The target is a chromo domain-containing protein from Brassica carinata, and the sequence used here may be just one domain of it.

Target sequence: MTLSVLDCDLMTEIKRYYAEDVQVMEIIDELKKKPDSKKHFTWRQDTLRRKSKLVVPAVVTLKNKILEWLHGSSSSGHSGREATHQRVKSLFYWKRMILSDILLKQPEKILERKMVKRQGRAATQVLVKWVDQREEEAIWEFLFDLQKKYPSFEP

The binder, a minibinder of 88 residues, starts as: SPVVFASKESTRKVIEVFKEVVEKGGLSDEERKYVERYIKLMKNNLGKMATRLVIKMLRDVLIIVSRLDNKNREMLERKIREAIKELQ

Here is the predicted structure of the unmutated complex.
């Protein structure tokens, strides 16, 4: 029921991935200066928590490791394993809400393209699937605007 | 795949590039605050930032610089791209 149930290697990986997320690092910096600066967040023993759940940085590699860990712990299936699995799921805060900064959300792929008029000129719009969002949540963006915001994204 | 950390010296070089962007970029208040936020984060976390994160921050600032309408745009873009290449 406690953090001692979690794999020490997984805890080490979660903490290591803090260094790959601007928003997480900023929260940690603020908490180091003033421990009550971020409502519901705590920084203790080099670990970031929100409402006692472990904050997971928005990194695909780490997300996959956690899902694999959850899958491995449930692979032999008993009622005790299901309770442990549900408890483990309750220990993580998935950092989707921290990623709500629209400038920092990441495009995943282009689903469709179309030509439209923009101020009397032809322009390309693309239907963007965003990382960590469903395809039903995809949004039409002008390709020019998308490339300005995300110059490393190759549609 | 393990996290690879940018060295303190590599991060300091990026800080100097971002300071030059702030100084010479003719940035809007919003753009300047955005870049200054990154400078502060890097100064507070020397040696503790993933190389991938520093590269990502360079690319974010490249977006800002690519929009500039002033004589320094191409020089600042070149410095950012060189910093990215050096980290790769």
């Amino acid at each position: 029921m406690t953090l001692s149930v979690l794999d020490c290697d997984l805890m080490t990986e979660i903490k290591r991935y803090y260094a790959e997320d601007v928003q997480v690092m900023e929260i940690i910096d603020e908490l180091k200066k003033k421990p009550d600066s971020k409502k519901h967040f705590t920084w203790r023993q080099d670990t970031l928590r929100r409402k006692s759940k472990l904050v997971v940085p928005a990194v695909v590699t780490l997300k996959n490791k956690i899902l694999e860990w959850l899958h491995g712990s449930s692979s032999s299936g008993h009622s005790g394993r299901e309770a442990t699995h549900q408890r483990v799921k309750s220990l993580f805060y998935w950092k989707r809400m921290i990623l709500s900064d629209i400038l920092l959300k990441q495009p995943e792929k282009i689903l469709e393209r179309k030509m439209v008029k923009r101020q009397g000129r032809a322009a390309t719009q693309v239907l963007v699937k965003w990382v960590d969002q469903r395809e039903e949540e995809a949004i039409w963006e002008f390709l020019f605007d998308l490339q300005k915001k995300y110059p490393s994204f190759e549609p | 795949s393990p996290v690879v950390f940018a060295s303190k010296e590599s991060t300091r070089k990026v800080i100097e590039v971002f300071k030059e962007v702030v100084e010479k970029g003719g940035l809007s208040d919003e753009e300047r605050k955005y870049v200054e936020r990154y400078i502060k984060l890097m100064k507070n976390n020397l040696g503790k930032m993933a190389t991938r994160l520093v590269i990502k921050m360079l690319r974010d600032v490249l977006i800002i610089v690519s929009r500039l309408d002033n004589k320094n745009r191409e020089m600042l873009e070149r410095k950012i791209r060189e910093a990215i290449k050096e980290l790769q």

The site includes a largely helical stretch of the target from R16 to K33, a loop from D101 to P107, and residues near the C-terminus. Structures and effects on binding all come from a structure prediction model, so they are plausible guesses rather than measurements. Each variant changes the binder and is compared with the running best, initially the starting design.

## Variant 1: D60N

Binder D60, in helix 3, rests against target L104. Changing it to asparagine is predicted to be neutral, and the starting design stays. N60 keeps the same contact, so the charge seems to matter little in this pose.

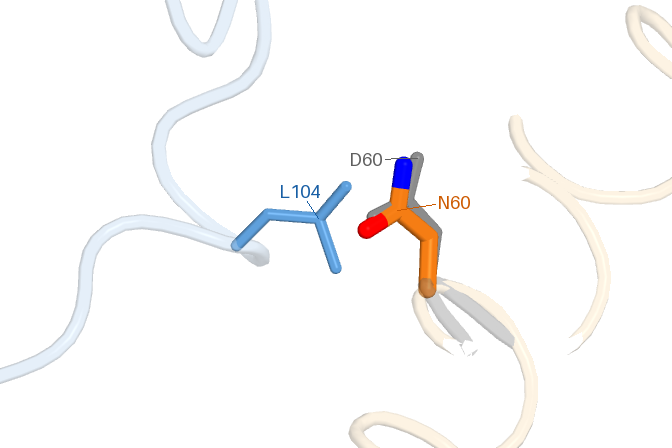
D60N beside target L104, with the old side chain gray, the new one orange and target residues blue. Throughout, dashed lines are the polar contacts of just the one model drawn; a bond that most other predictions lack is treated as absent in the text.

## Variant 2: E31Q/Y34P/A50G/D60N

In helix 2, E31 has no steady partner and Y34 lies on target L103. Loop residue A50 touches target A19 and E20 and makes a backbone hydrogen bond with A19, while D60 meets target L104. The modelled interface improves, giving a new running best.

G50 keeps the backbone bond, and binder R52 now packs on target E20, but Q31, P34 and N60 have no steady contacts. The contacts do not explain the gain, and no single change can be credited.

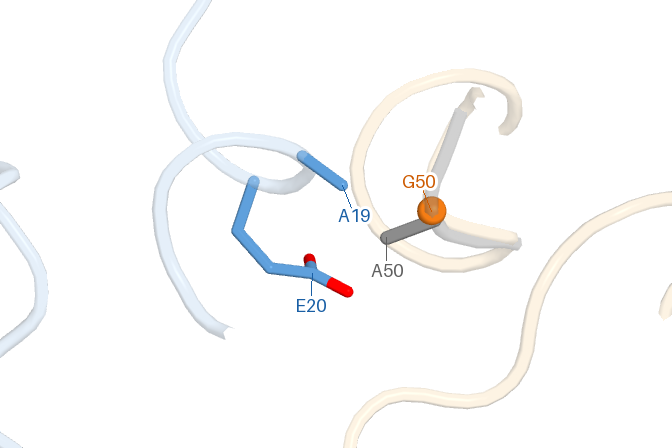
A50G with target A19 and E20.

## Variant 3: D69N

D69 sits in a binder loop without a steady target contact. The change is predicted to be neutral and is dropped. N69 also finds no partner, consistent with a position outside the interface.

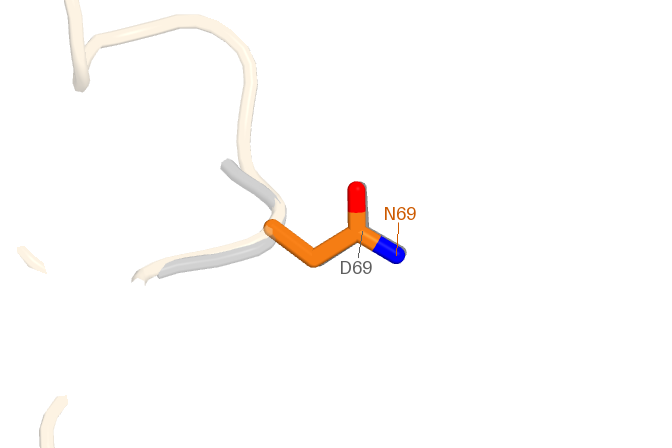
D69N, with no target residue near enough to draw.

## Variant 4: Y38F

Y38, in helix 2, only grazes target V22. Removing its hydroxyl brings a predicted gain, and F38 is carried forward. The ring now packs on target L103 and L104, whose nonpolar surface probably suits it better without a polar tip. Binder R37 and N60 also reach these leucines, and binder Q31 hydrogen-bonds to target S152.

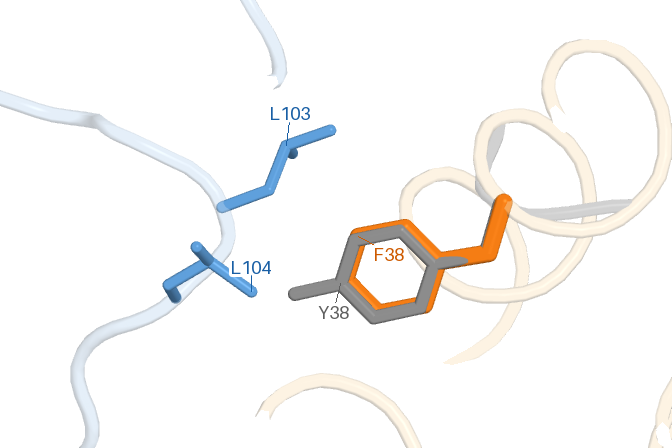
Y38F with target L103 and L104.

## Variant 5: V3R

V3, near the binder's N-terminus, nestles against target R16, Y17 and E20. With arginine here the modelled interface deteriorates, so valine stays. R3 has no steady contact, and binder S1 loses its backbone hydrogen bond to target Y17. A long cation may fit poorly beside target R16, loosening this end of the chain.

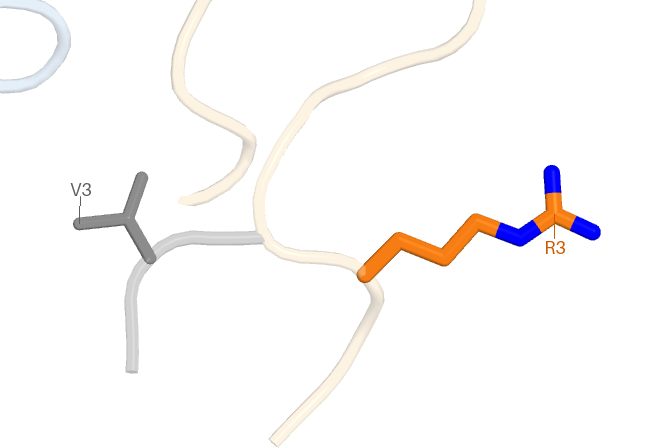
V3R, with no target residue within drawing range.

## Variant 6: V3I/F38Y/N60R/I63L

V3 touches target R16, Y17 and E20, and F38 lies on target L103 and L104. In helix 3, N60 hydrogen-bonds to target Q106 and the L104 backbone, while I63 packs on target Q106 and V131. The combination is predicted to be deleterious and is discarded.

The pose shifts. I3 keeps valine's contacts, but Y38 leaves the leucines, R60 has no steady partner and L63 moves to target L104. Undoing Y38F and losing N60's bonds are both plausible causes, which this variant cannot separate.

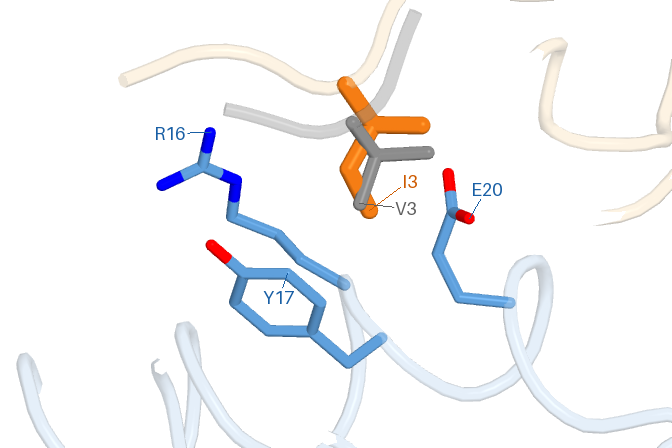
V3I with target R16, Y17 and E20.

## Variant 7: I64S

I64, in helix 3, only brushes target Q106. Serine is predicted to be beneficial, and this becomes the running best. S64 hydrogen-bonds to Q106, suggesting that a small hydroxyl suits the amide better than a branched hydrocarbon does. Nearby contacts rearrange: binder M57 gains target L103 and L104, F38 leaves L104, and binder Q31 moves from target S152 to I102.

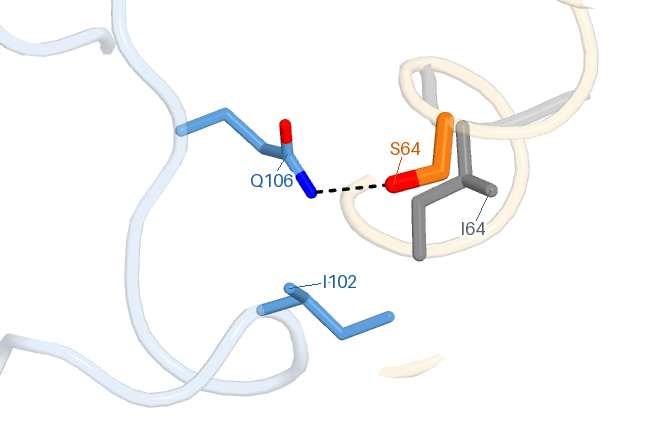
I64S with target I102 and Q106.

## Variant 8: M49W

M49, in the loop between helices 2 and 3, leans on target M25. The modelled interface improves with tryptophan, which is carried forward. W49 covers both target V22 and M25, so its broad ring probably buries more of this nonpolar patch. Binder F18 and V35 also gain contact with target L103, although binder L41 leaves target V22.

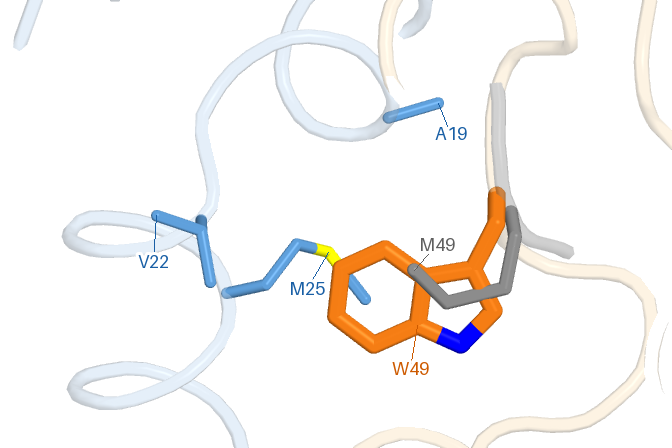
M49W with target A19, V22 and M25.

## Variant 9: S64F

S64 now touches target I102 as well as hydrogen-bonding to Q106. Phenylalanine gives a predicted loss, and serine stays. F64 packs on target L104 instead and cannot make the bond. Binder Q31 loses target I102 and P151, and binder E30 loses its salt bridge to target K148, perhaps because the bulky ring displaces neighbouring helix 2.

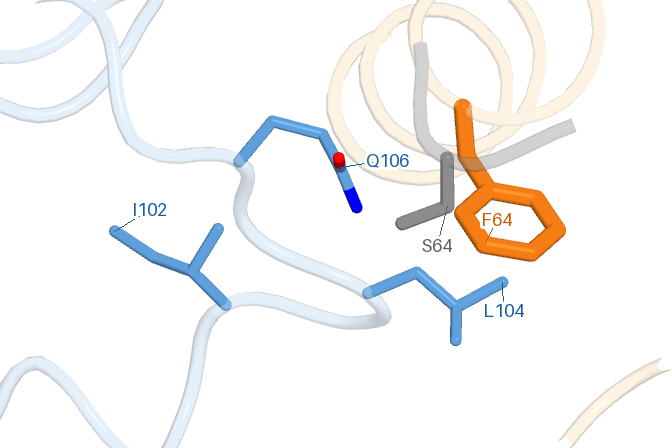
S64F with target I102, L104 and Q106.

## Variant 10: R52H

R52, in helix 3, is by now only marginally in contact with target E20. The modelled interface deteriorates with histidine, and the change is dropped. H52 is just as peripheral, while distant contacts reshuffle, including the loss of binder F18 on target L103. Arginine's charge may complement E20 at a distance, but the local contacts give no clear explanation.

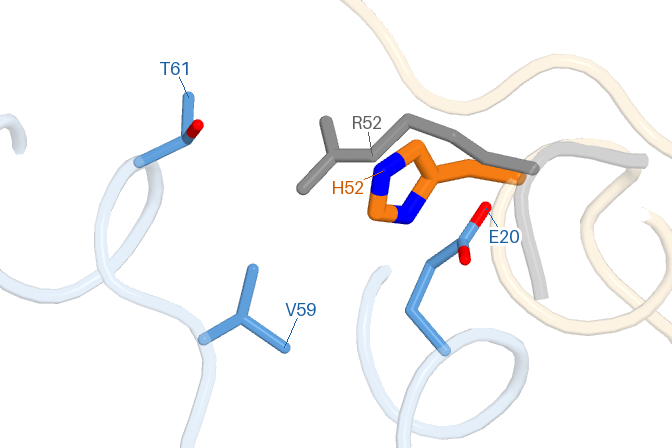
R52H with target E20, V59 and T61.

## Variant 11: E30D/Q31E/L41F/N44F

These positions all lie in helix 2. E30 forms a salt bridge with target K148, Q31 touches target I102 and P151, L41 lies on target M25, E26 and D29, and N44 skims target D29 and K33. The result is a large predicted loss, and nothing is kept.

The model cannot place this binder reliably, so its contacts cannot be read. The added rings may crowd the target helix, though the changes at 30 and 31 could also be responsible.

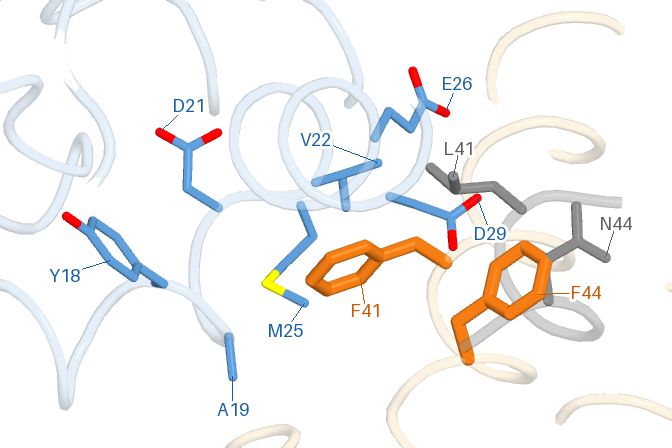
L41F/N44F with target Y18, A19, D21, V22, M25, E26 and D29.

## Variant 12: S64A

This change removes the hydroxyl from S64, which sits against target I102 and bonds to Q106. It is predicted to be deleterious, so serine remains. A64 scarcely reaches Q106, and binder F18 and V35 lose target L103 and I102, respectively. Small size alone appears insufficient, pointing to a role for the hydrogen bond.

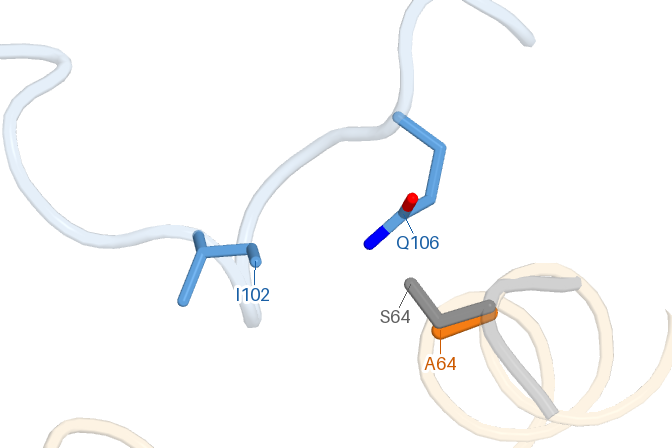
S64A with target I102 and Q106.

## Variant 13: R67K

R67, in helix 3, hydrogen-bonds to target Q106 and the P107 backbone and packs on target S152 and F153. Lysine leaves the modelled interface about as good, and the running best stands. K67 retains only S152, while binder F38 regains target L104. Arginine's particular hydrogen bonds therefore look dispensable, at least with another long cation in its place.

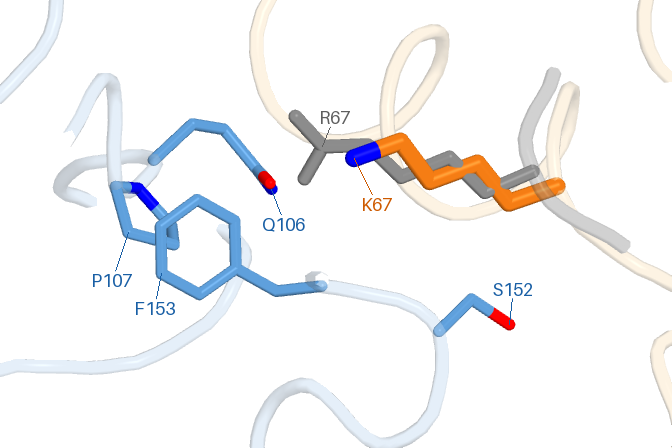
R67K with target Q106, P107, S152 and F153.

## Variant 14: S64R

Here a long, charged side chain replaces S64, the partner of target I102 and Q106. A predicted loss follows, and the change is discarded. R64 hydrogen-bonds to target S152 instead, and binder N60 loses its backbone bond to target Q106. Arginine probably overshoots the nearby partner that serine reaches, so being polar is not enough.

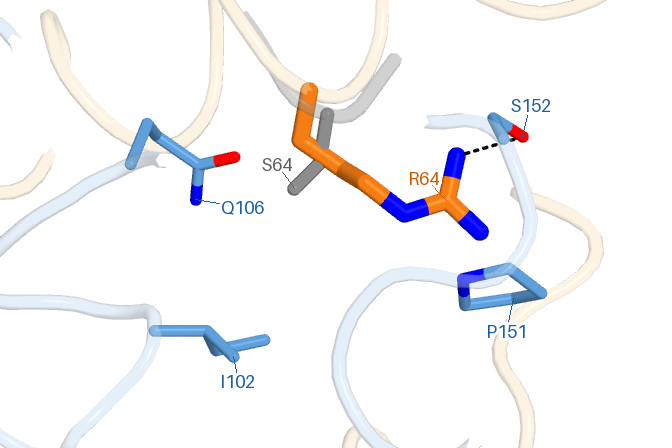
S64R with target I102, Q106, P151 and S152.

## Variant 15: R67V

R67 spans target Q106, P107, S152 and F153. With valine the modelled interface deteriorates sharply, and arginine stays. V67 hardly reaches S152, and binder F18 and V35 lose contacts with the target loop. Since lysine is tolerated, the position probably needs length, positive charge or both. Valine is also less comfortable in a helix.

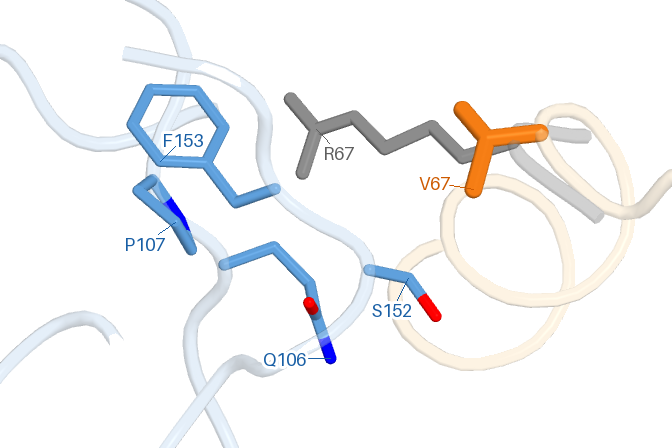
R67V with target Q106, P107, S152 and F153.

## Variant 16: F38W/L53F/M57I/N60G

F38 and M57 each bridge target V22 and L103. L53, in helix 3, packs on target E20, D21 and V22, while N60 hydrogen-bonds to the target loop at L103, L104 and Q106. Together the changes are predicted to be strongly deleterious, and none is kept.

No dependable pose emerges. Larger rings and altered branching could spoil the central packing, and glycine removes N60's side chain and may weaken the helix, but the individual effects are unknown.

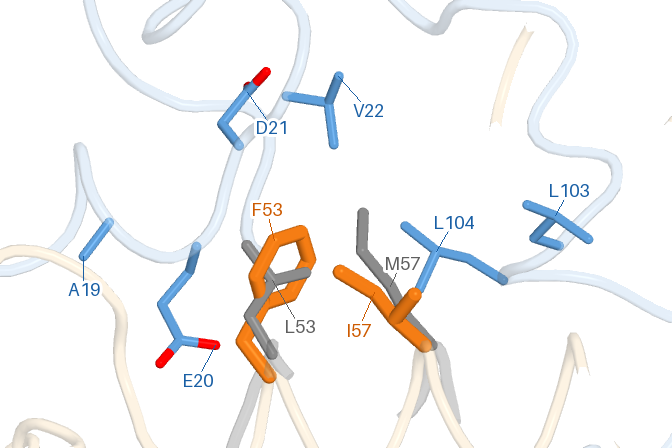
L53F/M57I with target A19, E20, D21, V22, L103 and L104.

## Variant 17: E30Y

E30 lies against target K148 and forms a salt bridge with it. Tyrosine is predicted to be neutral, leaving the running best unchanged. Y30 both packs on K148 and hydrogen-bonds to it, which apparently substitutes for the charge pair.

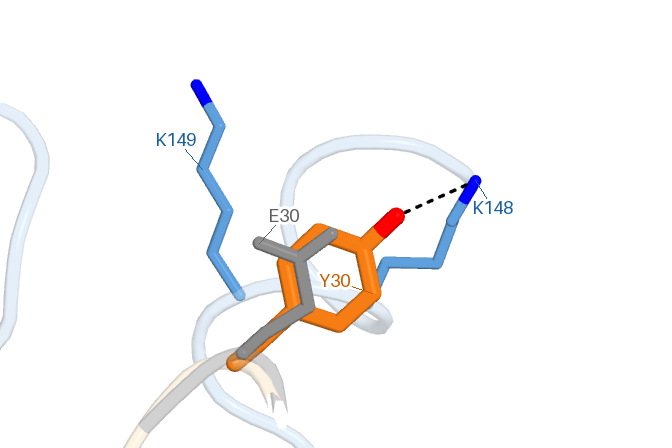
E30Y with target K148 and K149.

## The overall best and what the predictions favor

The best design is variant 8, carrying E31Q/Y34P/Y38F/M49W/A50G/D60N/I64S. Its interface is modelled with confidence and represents a large predicted gain over the start.

Final sequence: SPVVFASKESTRKVIEVFKEVVEKGGLSDEQRKPVERFIKLMKNNLGKWGTRLVIKMLRNVLISVSRLDNKNREMLERKIREAIKELQ

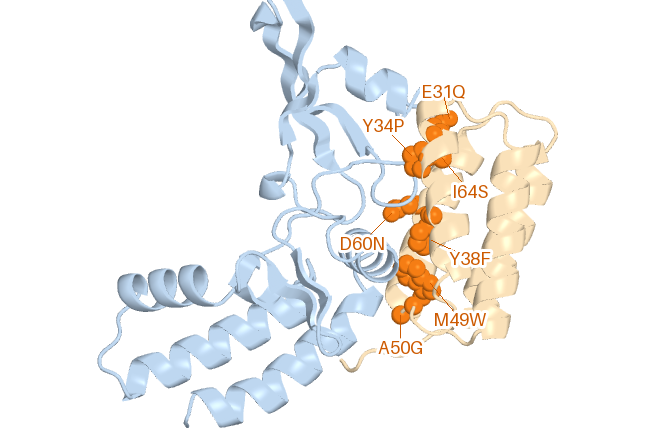
The final complex, with the target pale blue, the binder pale orange and side chains that differ from the start as orange spheres.

The predictions favor nonpolar cover for target V22, M25 and L103. Binder 38 prefers phenylalanine to tyrosine, and binder 49 prefers tryptophan to methionine. Binder F18, V35, L41, L53, M57 and V61 complete this surface, though none is tested alone. At the edge, a compact hydrophobic residue at binder 3 fits against target R16, Y17 and E20.

Around target Q106, the predictions favor polar side chains of the right reach: serine at binder 64 and arginine or lysine at 67. Binder N60 bonds to this loop's backbone, although its own contribution to the gain is unproven. Arginine is preferred to histidine at binder 52, while 30 accepts glutamate or tyrosine opposite target K148.

The changes to avoid in the binder are arginine at 3, valine at 67, and alanine or large side chains at 64. Replacing several interface residues at once with bulky ones also looks risky, since it accompanies the loss of a reliable predicted pose.